Student: The target is a putative restriction endonuclease domain-containing protein from Cyanobacteriota. Its site combines a hydrophobic patch with charged neighbors and a loop near the N-terminus.

Target sequence: MTTTELRLWTVDEYHRMIEADILTTEDRVELLEGQIIQMSPQQPPHAATTQRTFNYLNHLLVGIAFLRMQLPITLYPNSEPEPDIAVVRIKSREYIDGHPTADDIFLLIEVADRTLNSDRTSKARIYAQARIAEYWIVDVNARQIYVLREPGEETYQQEIILDGNAKLSLLAFPEIEVEVSQMFL

Starting minibinder: MTPYEQLRASFAAFLREQGVSPEESAKFMAFLDSFVDPDDPEGYDPMLETFKQLARILAERGARR

Structure prediction before any mutation:
Amino acid sequence: MTTTELRLWTVDEYHRMIEADILTTEDRVELLEGQIIQMSPQQPPHAATTQRTFNYLNHLLVGIAFLRMQLPITLYPNSEPEPDIAVVRIKSREYIDGHPTADDIFLLIEVADRTLNSDRTSKARIYAQARIAEYWIVDVNARQIYVLREPGEETYQQEIILDGNAKLSLLAFPEIEVEVSQMFL
Amino acid sequence: MTPYEQLRASFAAFLREQGVSPEESAKFMAFLDSFVDPDDPEGYDPMLETFKQLARILAERGARR
Repeated sequence: MTTTELRLWTVDEYHRMIEADILTTEDRVELLEGQIIQMSPQQPPHAATTQRTFNYLNHLLVGIAFLRMQLPITLYPNSEPEPDIAVVRIKSREYIDGHPTADDIFLLIEVADRTLNSDRTSKARIYAQARIAEYWIVDVNARQIYVLREPGEETYQQEIILDGNAKLSLLAFPEIEVEVSQMFL
Repeated sequence: MTPYEQLRASFAAFLREQGVSPEESAKFMAFLDSFVDPDDPEGYDPMLETFKQLARILAERGARR
């Protein structure tokens, strides 16, 4: 059996698929490391935790950062994921001209119900290689968060696991206190 | 038949096998043509499998809708 090497899609090619109506807004896909990956359906615990975390952080960061929920970010040259939450710079045009890029991003959050392994491996690799300074994984089942910092060549060099009554601040906003318990019902 | 023509024919046949409408097939064929340099035949074989994977993803959406 002859194995054929696949060509990796770039972000620019991915955008051309959208512009050509090859991909539509109803195609629930991400571009991950040059591959078009179909997203899994969301289950109620994931959806509820994502909404709760978004509402909480959006309240804390009002006027300070712009929050996006399940919208694309562009990580050149080969990834355009749709993280559950992205905390990004406030811009007057609110990204109407293009999705946030790595320099726009303070924090990415993935909510893990059934995806913890991939969020801790392939997603962490993608985000670290894009030099995203801070990445959280909200583990629905364990009711804890992974706080990943110090992006390295393959993954993050720092990982802290917080649960229960723990508190933290975003790297970008050390004056804003986040309570881990507020992310969970 | 040139390598380019072989690529186009193979992809068109694949789209028919997947049940892709003629209208959607035209979009895929135009998109394929936008990537191919007719004067660079060495790139064609990897392109075929990559385009097939894309079409499978999109055919799955058609089966669900």

How do the two meet?

Tutor: Binder helices 2 and 3 cover target Trp9, Met17 and Ile22, with salt bridges around the edge. All structures and binding effects here are computed, not measured. Each round compares a replacement with the incumbent, the best design so far.

Student: What does K27F do?

Tutor: Binder Lys27, on helix 2, forms a salt bridge with target Asp21. The predicted effect is neutral, so lysine stays. Phenylalanine rests against target Ile22 instead, perhaps trading one useful contact for another.

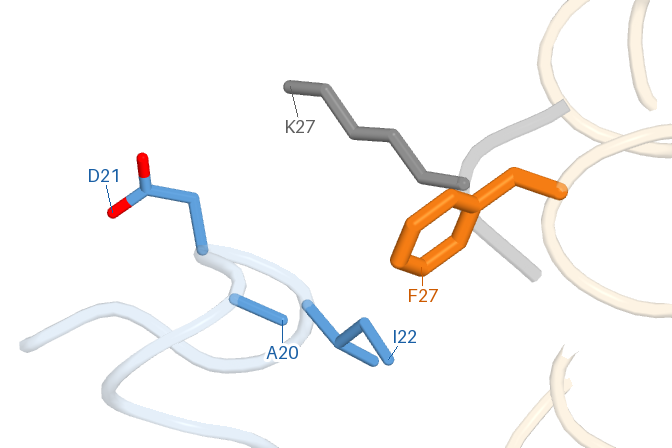
K27F near target Ala20, Asp21 and Ile22, with the old side chain gray, the new one orange and target residues blue. Here and below, any dashes link polar atoms that lie close in one sampled model; the text goes by what most predictions agree on, which may be fewer bonds.

Student: And L54F, on helix 3?

Tutor: Binder Leu54 lies against target Met17 and Ile22. The modelled interface deteriorates. The ring keeps both contacts and also reaches target Leu23 and Ile36, but its bulk probably fits this patch less well. Touching more residues need not help.

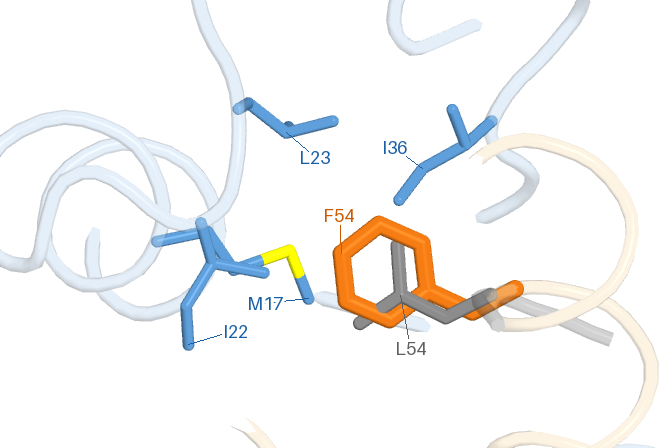
L54F among target Met17, Ile22, Leu23 and Ile36.

Student: What about R65Y?

Tutor: Arg65, at the binder's tail, pairs with target Glu26. Predicted binding hardly changes, and the incumbent stands. Tyrosine finds no lasting contact, which suggests that this salt bridge is dispensable.

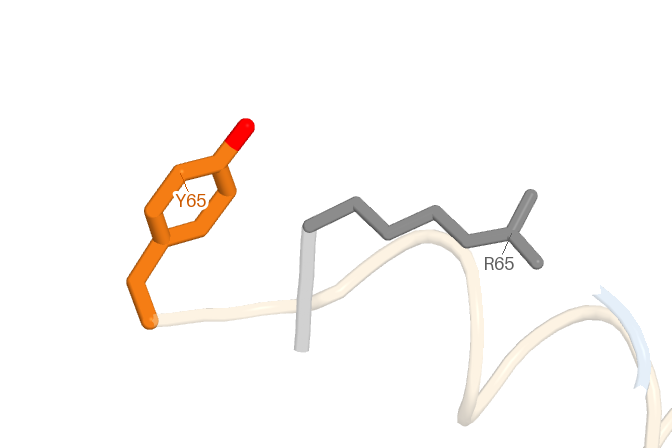
R65Y, with the old binder superimposed on the new pose.

Student: How does L54Y fare?

Tutor: It replaces the same leucine that meets target Met17 and Ile22, and is computed to be unfavorable. The resulting pose is too uncertain to read contacts from. As with phenylalanine, an aromatic ring may be too large here.

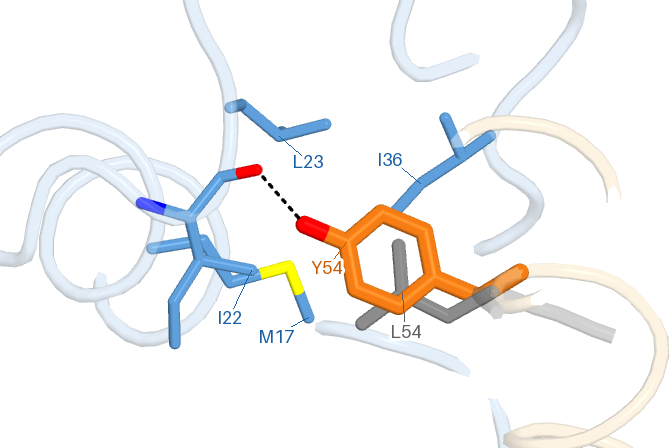
L54Y with target Met17, Ile22, Leu23 and Ile36.

Student: What happens with Q53T?

Tutor: Binder Gln53, on helix 3, only grazes target Leu6 and Gln35. The prediction is about level, so glutamine remains. Threonine meets target Ile36, while contacts gained and lost elsewhere may cancel out.

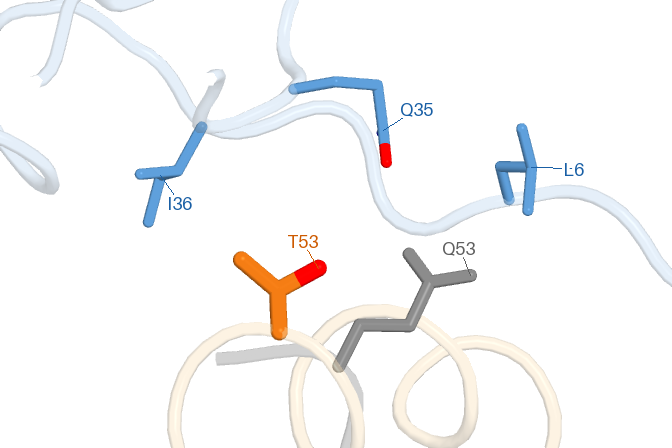
Q53T beside target Leu6, Gln35 and Ile36.

Student: And T50S?

Tutor: Binder Thr50, on helix 3, hydrogen-bonds to the backbone of target Arg7 and touches both that residue and Trp9. The predicted gain is large, making this the incumbent. Serine keeps those contacts, while binder Pro46 gains a backbone-to-backbone hydrogen bond with target Arg7 and contact with Leu6. Binder Phe35 also reaches target Arg7. Removing threonine's methyl group probably lets the helix settle closer to the target's loop.

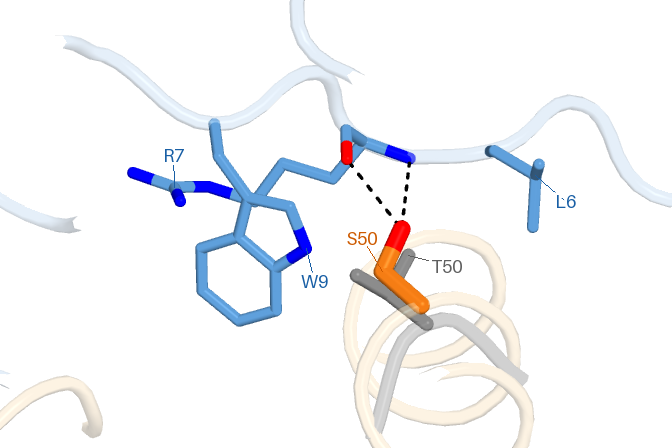
T50S beside target Leu6, Arg7 and Trp9.

Student: With Ser50 in the binder, what does D45N do?

Tutor: Binder Asp45, early in helix 3, just brushes target Thr4. The modelled interface deteriorates sharply. Asparagine holds no steady contact, and the new contacts of binder Pro46 and Phe35 disappear. The negative charge may matter, perhaps by stabilizing the start of the helix.

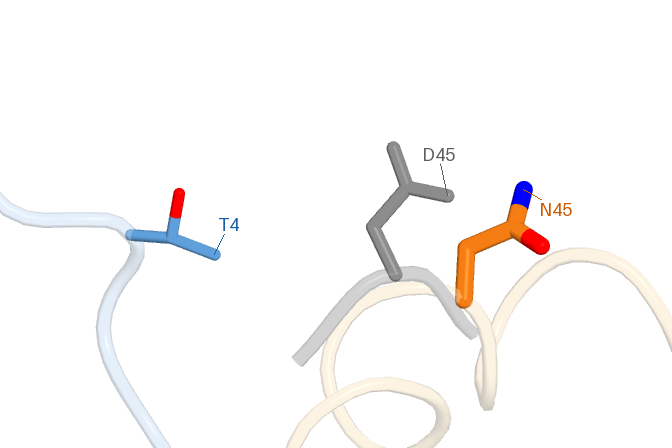
D45N near target Thr4.

Student: What about K27E?

Tutor: This reverses the charge of the lysine that pairs with target Asp21. The predicted effect is negative. Glutamate merely skims target Ile22. Since phenylalanine gives up the salt bridge without a net cost, repulsion from target Asp21, with little packing to compensate, is a plausible cause.

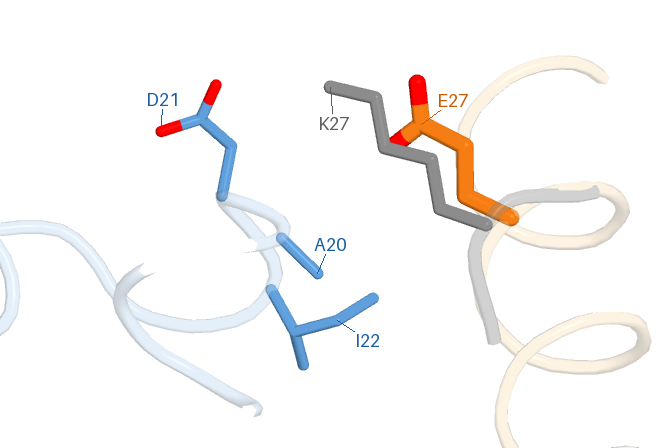
K27E near target Ala20, Asp21 and Ile22.

Student: And D45E?

Tutor: Again the aspartate has only a glancing contact with target Thr4. This round is computed to be neutral, so aspartate stays. Like asparagine, glutamate has no stable target partner, which supports the idea that charge matters here more than direct contact.

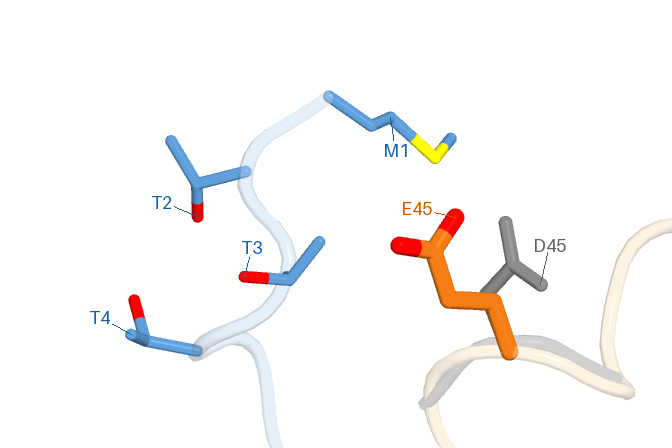
D45E near target Met1, Thr2, Thr3 and Thr4.

Student: What does R65Y do on the present incumbent?

Tutor: Here binder Arg65 has no persistent target contact. The modelled interface is essentially unchanged, and arginine is retained. Tyrosine finds no partner either, as might be expected of a mobile tail.

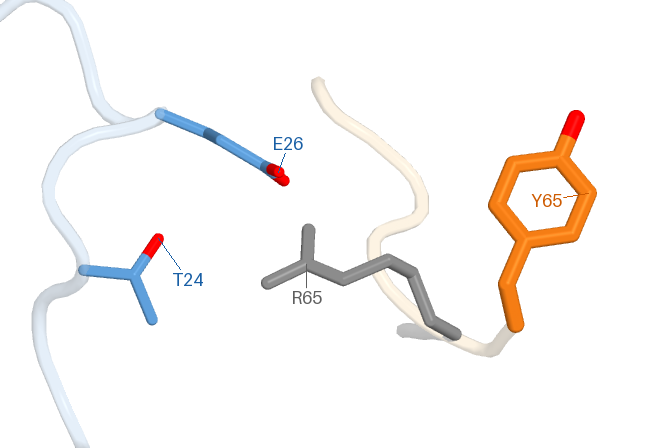
R65Y near target Thr24 and Glu26.

Student: How about L58V?

Tutor: Binder Leu58, on helix 3, now only lightly touches target Ile22 and Asp27. The replacement is predicted to improve binding and is carried forward. Valine sits against target Ile22, binder Glu60 gains a hydrogen bond to target Gln38, and binder Arg61 contacts target Glu26. The shorter side chain may let this end of the helix seat better.

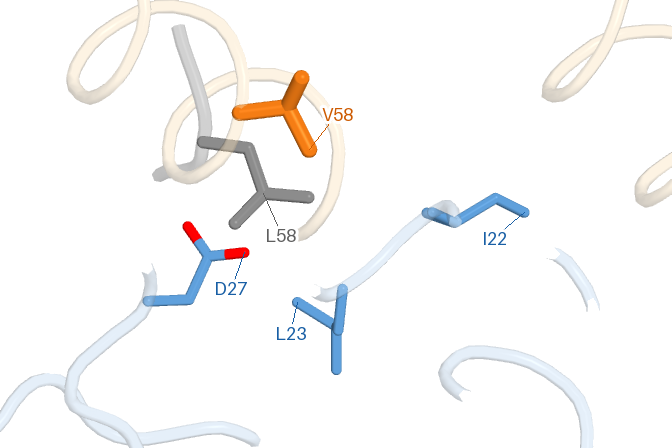
L58V beside target Ile22, Leu23 and Asp27.

Student: What comes of F51M?

Tutor: Binder Phe51, on helix 3, leans on target Trp9. There is no clear predicted gain or loss, so phenylalanine stays. Methionine touches the same tryptophan, suggesting that a hydrophobic side chain can serve without being aromatic.

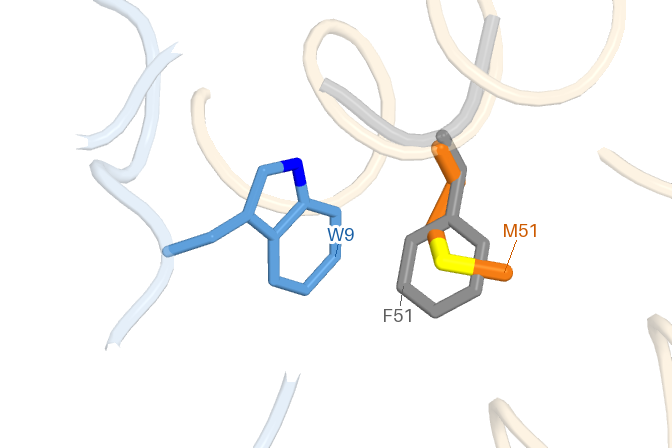
F51M against target Trp9.

Student: And the reversal, S50T?

Tutor: Binder Ser50 bonds to the backbone of target Arg7 and nestles against Arg7 and Trp9. Restoring threonine is computed to be unfavorable. Those contacts survive, but binder Pro46 loses its backbone hydrogen bond with target Arg7. That strengthens the inference that the methyl group hinders a close approach.

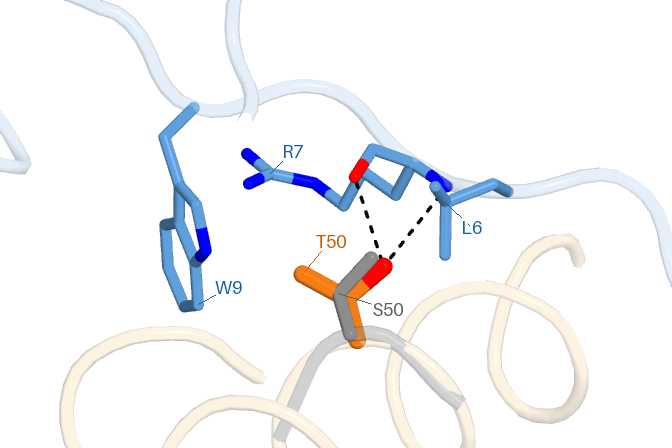
S50T beside target Leu6, Arg7 and Trp9.

Student: What does Q53M do?

Tutor: In this incumbent, binder Gln53 rests on target Leu6. Predicted binding stays about the same, and the replacement is not kept. Methionine makes the same contact, so this position seems tolerant, as it does with threonine.

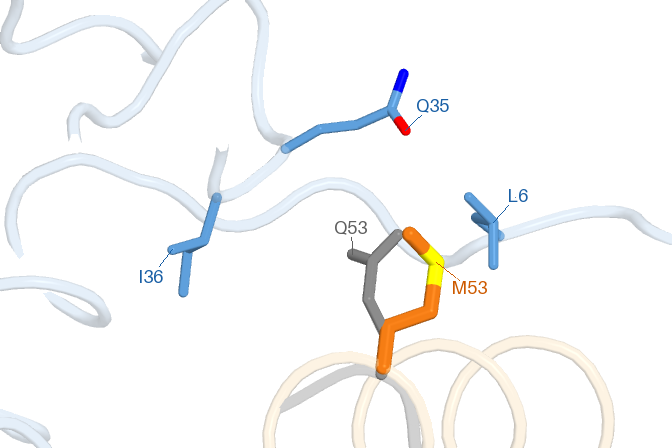
Q53M beside target Leu6, Gln35 and Ile36.

Student: How does F35L fare?

Tutor: Binder Phe35, on helix 2, spans target Arg7, Trp9, Glu13 and Arg16. The modelled interface improves, giving a new incumbent. Leucine keeps only the Glu13 contact, but binder Phe31 picks up target Trp9 and Glu13. The smaller residue may leave room for that neighboring ring, outweighing the polar bonds that binder Arg61 and Arg64 lose with target Glu26.

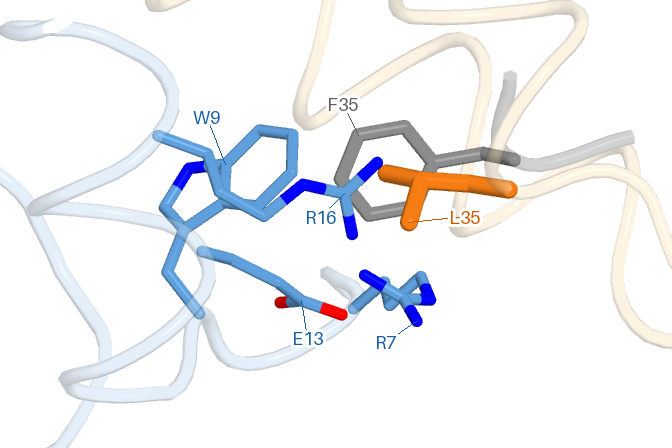
F35L among target Arg7, Trp9, Glu13 and Arg16.

Student: What about P46Y?

Tutor: Binder Pro46 lies along target Glu5, Leu6 and Arg7, with its backbone bonded to that of Arg7. The result is a predicted loss. Tyrosine retains only the Glu5 contact, and binder Ser50 no longer packs against target Arg7. Proline's compact, rigid ring probably suits the close meeting of the two backbones.

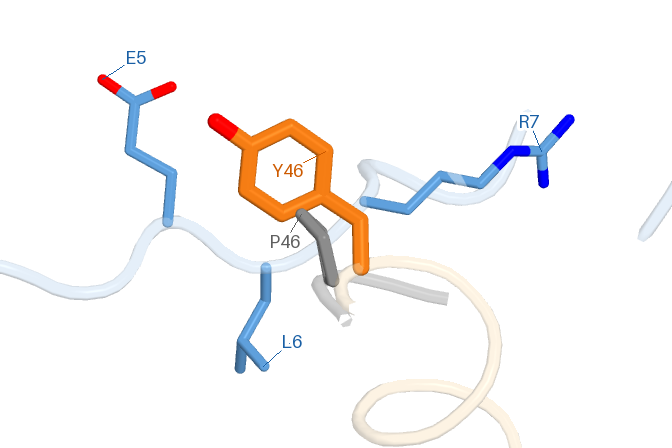
P46Y along target Glu5, Leu6 and Arg7.

Student: And F28L?

Tutor: Binder Phe28, on helix 2, touches target Ile22. The predicted effect is positive, and leucine joins the incumbent. It keeps that contact, while binder Gln53 gains target Leu6 and binder Leu54 gains target Trp9. Binder Val58 loses target Ile22, and binder Arg61 loses a hydrogen bond to target Thr24. Repacking may be responsible, but these mixed changes do not settle the cause.

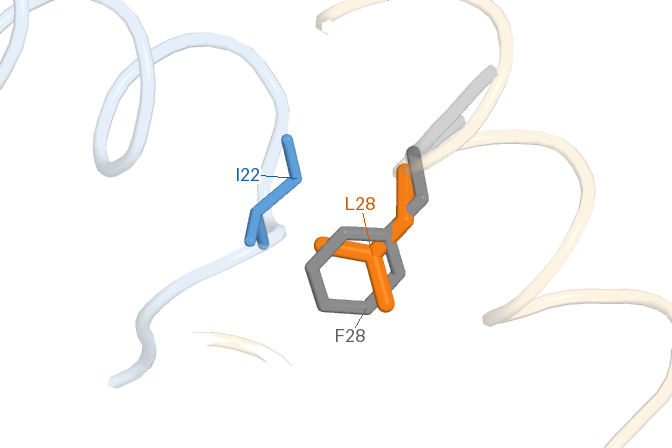
F28L against target Ile22.

Student: Which design comes out best overall?

Tutor: The one carrying F28L + F35L + T50S + L58V, a large predicted gain over the start.

Its sequence: MTPYEQLRASFAAFLREQGVSPEESAKLMAFLDSLVDPDDPEGYDPMLESFKQLARIVAERGARR

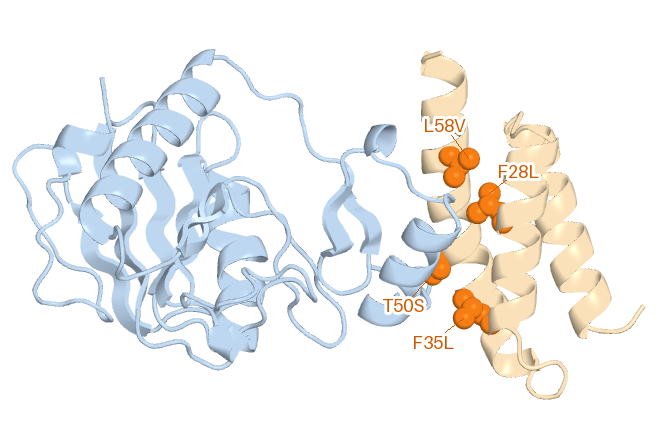
The final complex, with the target pale blue, the binder pale orange and the side chains that differ from the start as orange spheres.

Student: So what does this target want from a binder?

Tutor: The predictions favor a close fit along the target's N-terminal loop. Binder Pro46 and Ser50 both hydrogen-bond to the backbone of target Arg7, and an acidic residue at binder position 45 appears to support that arrangement.

They also favor hydrophobic side chains of carefully matched size over target Trp9, Met17 and Ile22. Binder Phe31 and Leu54 reach all three, though Phe31 itself is never varied. Around them, leucine is preferred to phenylalanine at binder positions 28 and 35, and valine to leucine at 58, while 51 accepts phenylalanine or methionine. At the rim, binder Ser34, Glu60 and Arg61 make modelled polar contacts with target Arg16, Gln38 and Asp27, respectively, and binder positions 53 and 65 tolerate the replacements tried.

In the binder, the predictions argue against an aromatic ring at 54, tyrosine at 46, threonine at 50, neutral asparagine at 45, and a negative charge at 27, opposite target Asp21.